Interviewer: The target is an ArsR-family transcriptional regulator from Exiguobacterium: MEERLASLFQALADPNRLRMIELLRKQEWTVVMMANQLGISQPQASKHLRILYDAGLVTVTIDANRRRYALKSQALEPLDAWRTYMARETERLDRLETFLAESQREENGS

The starting binder is a nanobody: QVQLQESGGGLVQAGGSLRLSCAASGRISRIDENGWYRQAPGKERELVATIDMDGHAFYADSVRGRFTIARDNAKNTVYLQMNSLNPEDTAVYYCNAEIQAEGSKDFYEYWGQGTQVTVSS

Where do they meet?

Designer: On the target's helical residues, including Gln42, Pro43, Ser46, Arg50 and Tyr53, and a strand-and-loop region carrying Ile62, Asn65 and Arg67. Numbering is sequential along each chain. Every structure and effect on binding here is computed, not measured.

Interviewer: Each trial changes the baseline, the best binder so far. How does p.Phe107Ile+p.Glu109Gly compare with the starting one?

Designer: It is predicted to bind worse, with no reliable pose. In CDR3, Phe107 lies against target Gln42 and Pro43, and Glu109 forms a salt bridge with target Arg67. Either replacement could be responsible.

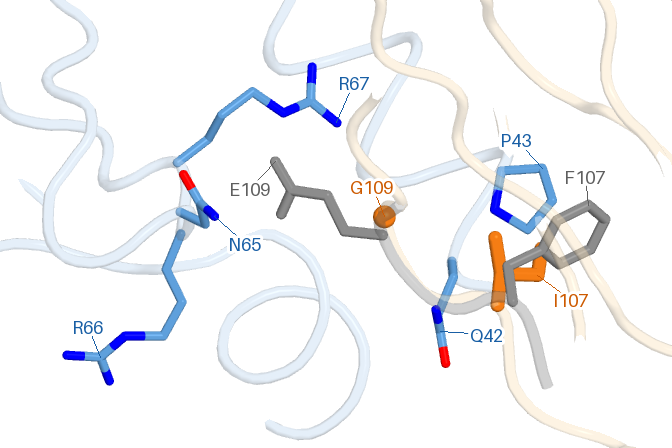
Overlaid on the baseline pose, p.Phe107Ile+p.Glu109Gly is shown near target Gln42, Pro43 and Arg67, with old side chains gray, new ones orange and target residues blue. The close-ups each come from a single predicted structure, whose polar contacts are dashed; the text counts only contacts that most of the models share.

Interviewer: Is p.Thr50Gln better, worse or the same?

Designer: About the same, by prediction. CDR2's Thr50 only grazes target Arg50. Glutamine also brushes target Arg67, but hydrogen bonds from binder Tyr37 and His56 disappear. The baseline stays.

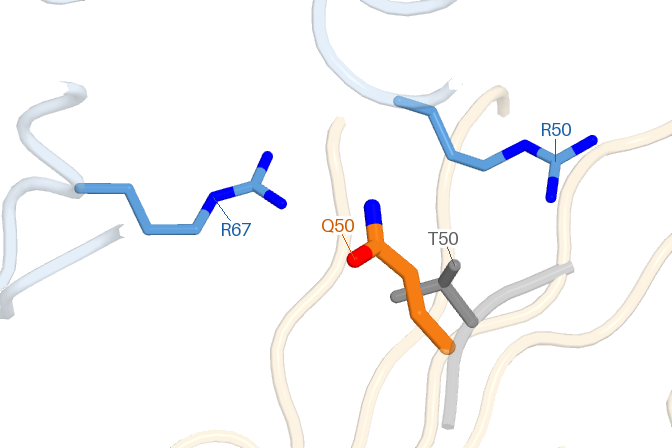
The p.Thr50Gln substitution beside target Arg50 and Arg67.

Interviewer: True or false: p.His56Asn weakens binding.

Designer: False; predicted binding barely shifts, and His56 stays. Both versions of this CDR2 residue make a backbone hydrogen bond with target Arg50, so the side chain may matter little.

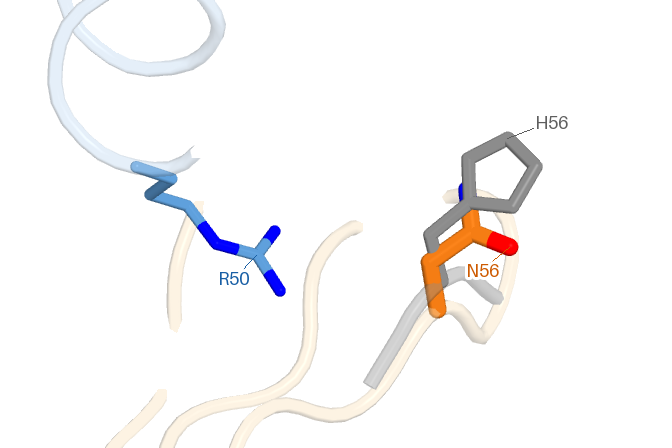
The p.His56Asn substitution beside target Arg50.

Interviewer: Does p.Ala57Val+p.Glu109Phe strengthen or weaken the complex?

Designer: It is predicted to weaken it, leaving the pose uncertain. CDR2's Ala57 hardly reaches target Arg50, so I suspect phenylalanine's inability to form the salt bridge with target Arg67, though the substitutions aren't separated.

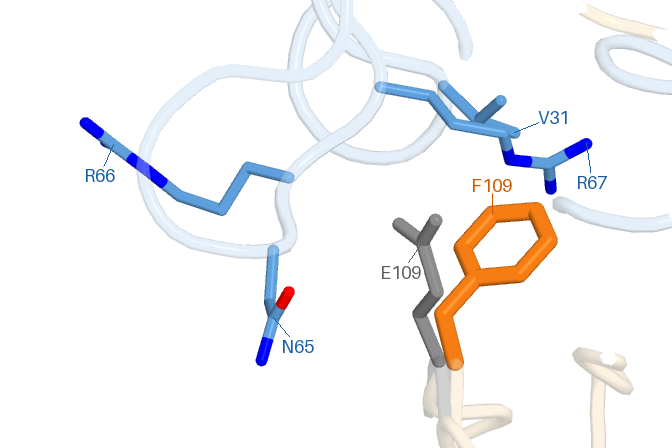
The p.Glu109Phe substitution overlaid on the baseline pose near target Arg66 and Arg67.

Interviewer: Would p.Asn96Asp+p.Glu98Gly bind any differently?

Designer: Yes, more weakly in the prediction, with no dependable pose. In CDR3, Asn96 skims target Arg67, while Glu98 pairs with that arginine and hydrogen-bonds to target Ser46. Glycine can do neither, and the nearby aspartate apparently doesn't compensate.

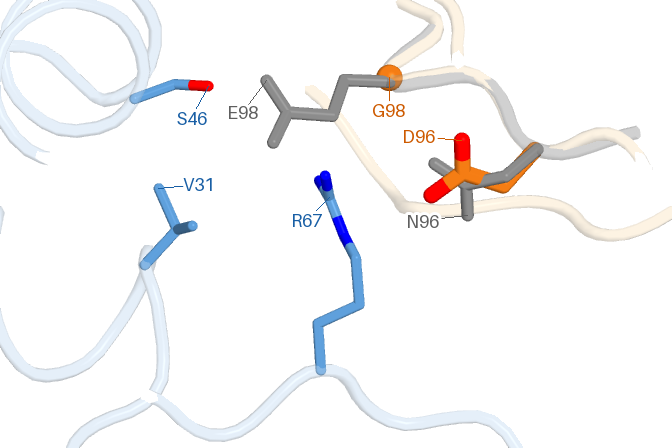
The p.Asn96Asp+p.Glu98Gly pair overlaid on the baseline pose near target Ser46 and Arg67.

Interviewer: Is the effect of p.Phe58Lys on affinity positive, negative or null?

Designer: Negative, as computed, and the pose is unresolved. CDR2's Phe58 rests on target Tyr53 and Asp54. Lysine probably packs poorly there and brings positive charge near target Arg50.

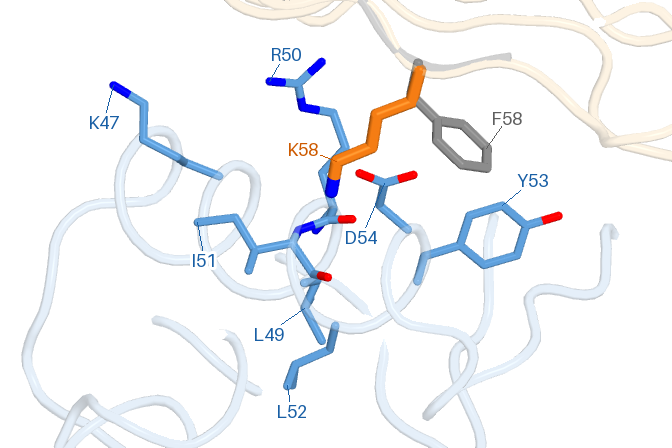
The p.Phe58Lys substitution overlaid on the baseline pose near target Arg50, Tyr53 and Asp54.

Interviewer: How does the binder compare following p.Asp106Thr+p.Glu109Asp?

Designer: It is predicted to bind better and becomes the baseline. Asp109 keeps the packing and salt bridge with target Arg67 and adds a hydrogen bond to its backbone, so the shorter acid may fit more neatly. CDR3's Thr106 only brushes target Val32 and Gln42, but could contribute too.

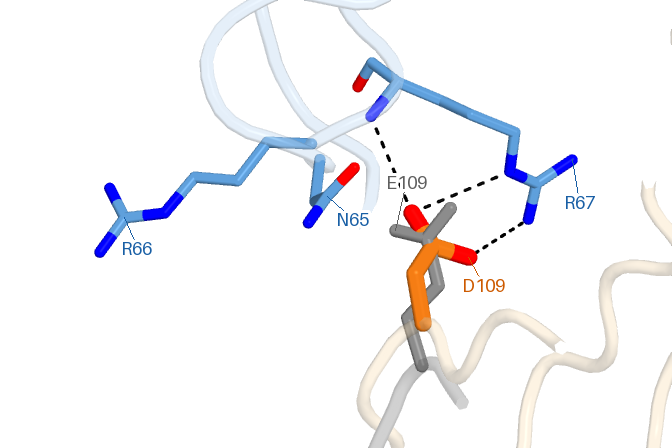
The p.Glu109Asp substitution beside target Asn65, Arg66 and Arg67.

Interviewer: Is p.Phe107Met+p.Asp109Arg better, worse or the same?

Designer: Far worse, by prediction, with no trustworthy pose. An arginine facing target Arg67 would turn attraction into repulsion, and methionine removes the ring lying on target Gln42 and Pro43. Both may hurt.

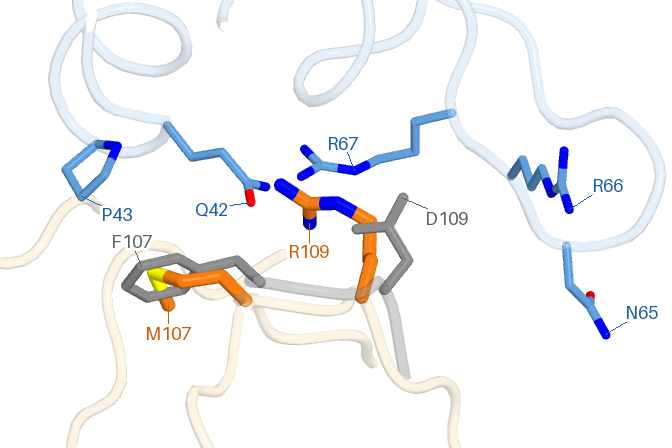
The p.Phe107Met+p.Asp109Arg pair overlaid on the baseline pose near target Gln42, Pro43 and Arg67.

Interviewer: True or false: p.Asp54Gln+p.Asp109Asn weakens binding.

Designer: True; predicted binding falls sharply and no clear pose emerges. The binder's Asp54, in CDR2, only grazes target Lys47 in this baseline. Asn109 keeps aspartate's size without its charge, making the salt bridge with target Arg67 the likelier loss.

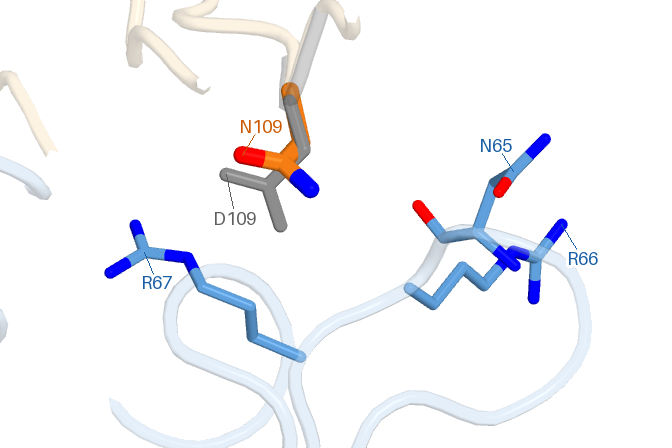
The p.Asp109Asn substitution overlaid on the baseline pose near target Asn65 and Arg67.

Interviewer: Does p.Asp109Tyr strengthen or weaken the complex?

Designer: It weakens the modelled complex greatly, leaving the pose in doubt. This isolates position 109: a bulky neutral ring apparently cannot replace a small acid gripping target Arg67's side chain and backbone.

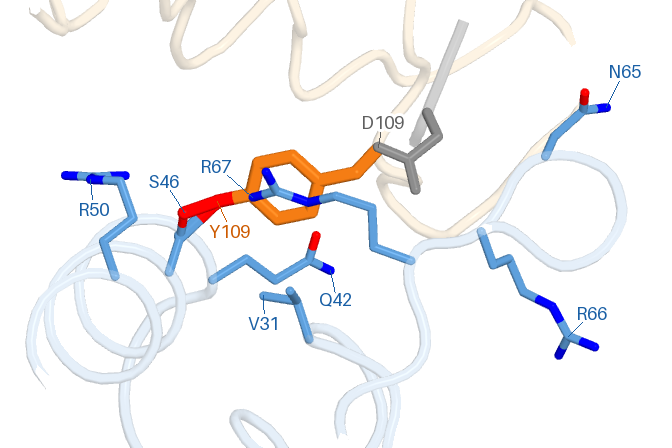
The p.Asp109Tyr substitution with target Asn65, Arg66 and Arg67.

Interviewer: Would p.Asp52Tyr+p.Thr106Leu bind any differently?

Designer: Yes, it is expected to bind more weakly. CDR2's Asp52 forms a salt bridge with target Arg50; tyrosine instead leans on target Ser46, Lys47 and Arg50. Leu106 barely reaches the target. Binder Glu33 gains a hydrogen bond, but framework contacts with target Asn65 and Val60 go, perhaps because the added bulk shifts the fit.

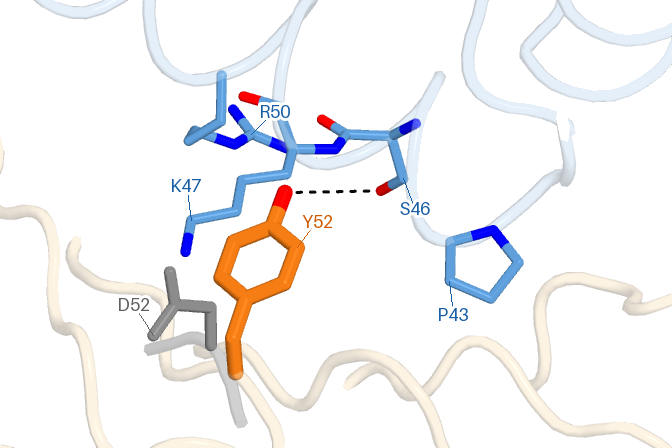
The p.Asp52Tyr substitution beside target Ser46, Lys47 and Arg50.

Interviewer: Is the effect of p.Phe58Ile+p.Asn96Met positive, negative or null?

Designer: Strongly positive for predicted affinity, making this the baseline. Ile58 keeps the packing on target Tyr53 and Asp54 and adds Arg50. Met96 settles against target Arg67 as framework Trp111 loses that contact, and binder Glu33 hydrogen-bonds to target Ser46. Both new side chains may suit arginine's hydrocarbon stem; neither earns sole credit.

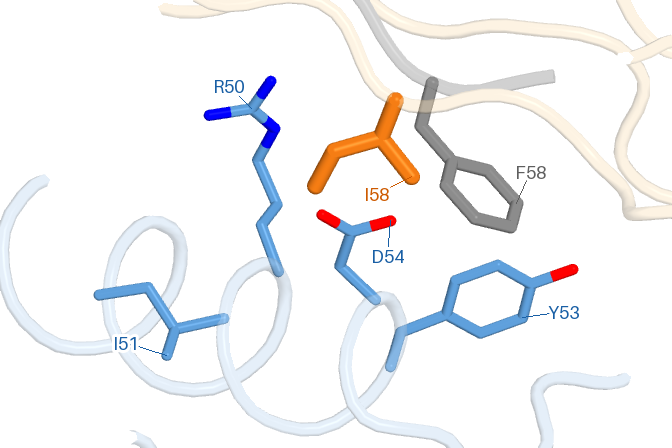
The p.Phe58Ile substitution beside target Arg50, Tyr53 and Asp54.

Interviewer: How does the binder compare following p.Glu33Gly+p.Thr106Ser?

Designer: It is predicted to bind far worse, without a credible pose. CDR1's Glu33 links target Ser46, Arg50 and Arg67, which glycine cannot do. Thr106 is peripheral, so losing the glutamate probably matters more.

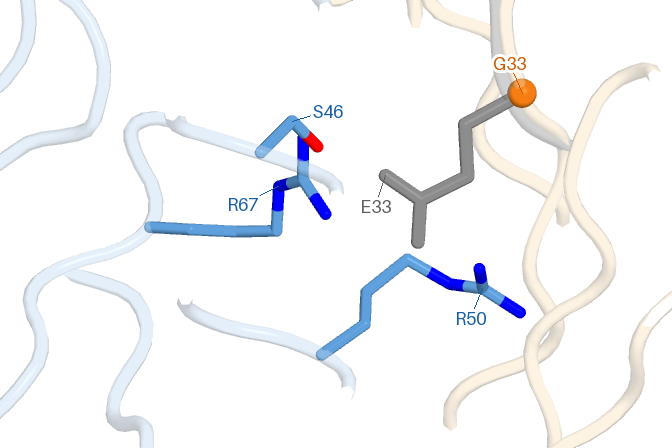
The p.Glu33Gly substitution overlaid on the baseline pose near target Ser46, Arg50 and Arg67.

Interviewer: Is p.Ile58Tyr+p.Asp109Asn better, worse or the same?

Designer: Far worse, as modelled, with no settled pose. Tyrosine might crowd the spot by target Tyr53, but the similar phenylalanine fits there in earlier designs. Losing the charge opposite target Arg67 is again the stronger suspect.

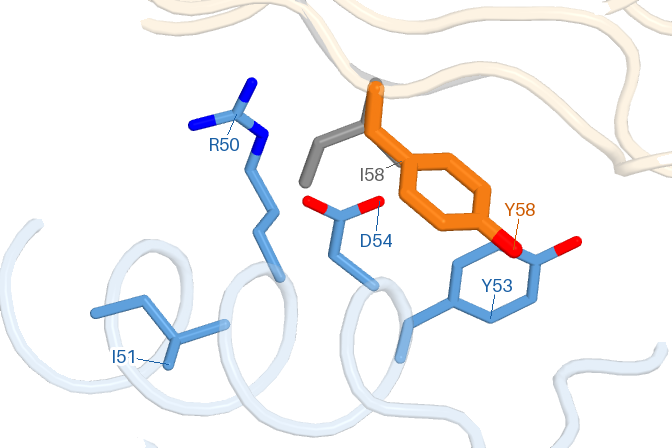
The p.Ile58Tyr substitution overlaid on the baseline pose near target Arg50, Tyr53 and Asp54.

Interviewer: True or false: p.His56Tyr+p.Glu98Gln weakens binding.

Designer: False; predicted binding hardly moves, so the baseline stands. Gln98 gives up the bonds to target Ser46 and Arg67. Tyr56 keeps the backbone bond with target Arg50 and adds a hydrogen bond to target Asp54, while framework Tyr37 packs against target Arg67. Either the gains offset the losses or the charge at 98 is dispensable.

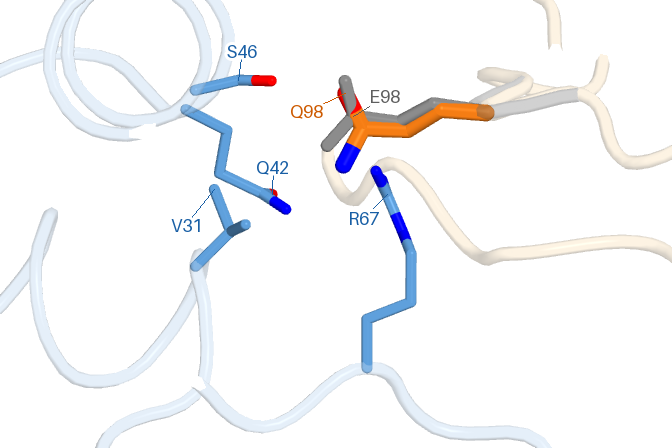
The p.Glu98Gln substitution beside target Ser46 and Arg67.

Interviewer: Does p.Asp52Asn+p.Tyr108Phe strengthen or weaken the complex?

Designer: Neither, by prediction, and it isn't kept. Asn52 still lies against target Arg50 without the salt bridge, while CDR3's Phe108 only newly brushes target Arg66. Given the tyrosine result, size may matter more than charge at 52.

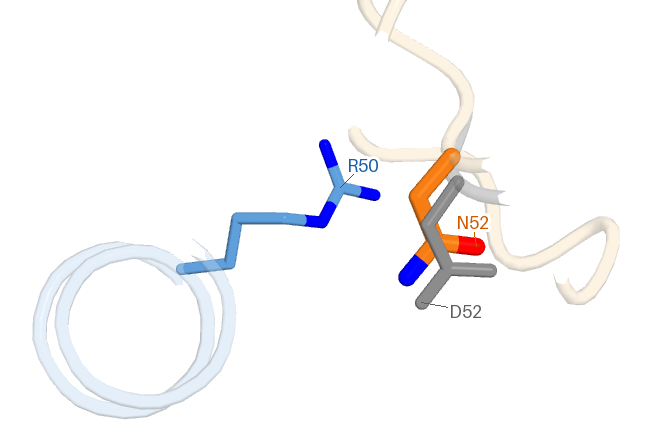
The p.Asp52Asn substitution beside target Arg50.

Interviewer: Would p.Asp32Leu bind any differently?

Designer: Yes, more strongly in the prediction, and it becomes the baseline. This CDR1 position sits on target Pro43, whose nonpolar ring plausibly suits leucine better than an acid. Binder Arg30 joins that packing, although Glu33 loses its hydrogen bond to target Ser46 and its packing on Arg50.

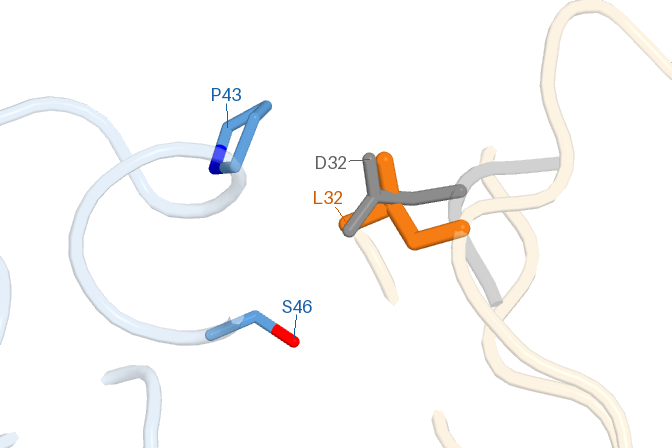
The p.Asp32Leu substitution beside target Pro43 and Ser46.

Interviewer: Is the effect of p.Leu32Phe+p.Ile51Leu positive, negative or null?

Designer: Negative, as computed. Phe32 still meets target Pro43, and CDR2's position 51 still only skims target Arg50. Binder Glu33 regains its packing, but Arg30 leaves target Pro43 and Asp109 loses its bond to the backbone of target Arg67. The ring may be too large, or Leu51 may shift CDR2.

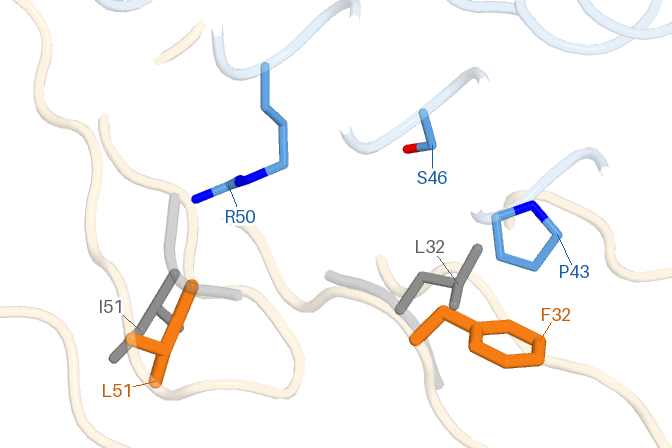
The p.Leu32Phe+p.Ile51Leu pair near target Pro43, Ser46 and Arg50.

Interviewer: Which design comes out best?

Designer: The one carrying p.Asp32Leu+p.Phe58Ile+p.Asn96Met+p.Asp106Thr+p.Glu109Asp, predicted to bind far better than the start, with a confidently modelled interface: QVQLQESGGGLVQAGGSLRLSCAASGRISRILENGWYRQAPGKERELVATIDMDGHAIYADSVRGRFTIARDNAKNTVYLQMNSLNPEDTAVYYCMAEIQAEGSKTFYDYWGQGTQVTVSS

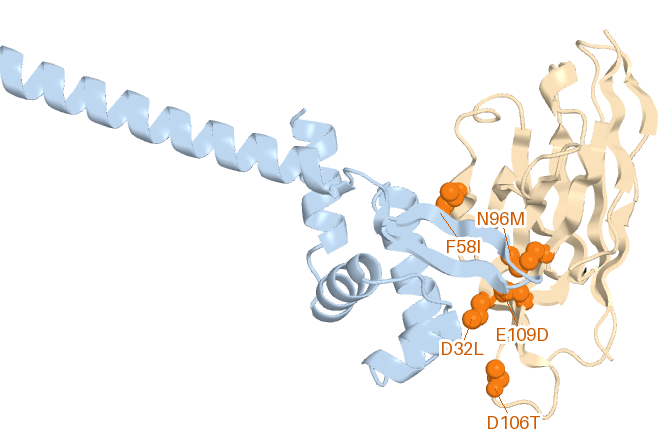
The whole final complex, with the target pale blue, the binder pale orange and side chains that differ from the start as orange spheres.

Interviewer: What does this target want from a binder?

Designer: The predictions favor acids facing its arginines, flanked by nonpolar packing. The clearest preference is an acid at binder position 109, aspartate in the best design, against target Arg67. Glu33, bridging target Arg50 and Arg67, also appears important. They favor Leu32 on target Pro43 and, as a pair, Ile58 by target Tyr53 and Met96 along target Arg67. The best design also keeps Phe107 on target Gln42 and Pro43, and framework Tyr37, Arg45, Leu47 and Trp111 across target Tyr53, Val60, Ile62 and Asn65.

Binder position 56 looks permissive, and 52 and 98 accept matching amides in the combinations tried. The predictions argue against neutral or positive residues at 109 and lysine at 58 and, less certainly because other substitutions accompany them, against glycine at 33 or 98 and aromatic rings at 32 or 52.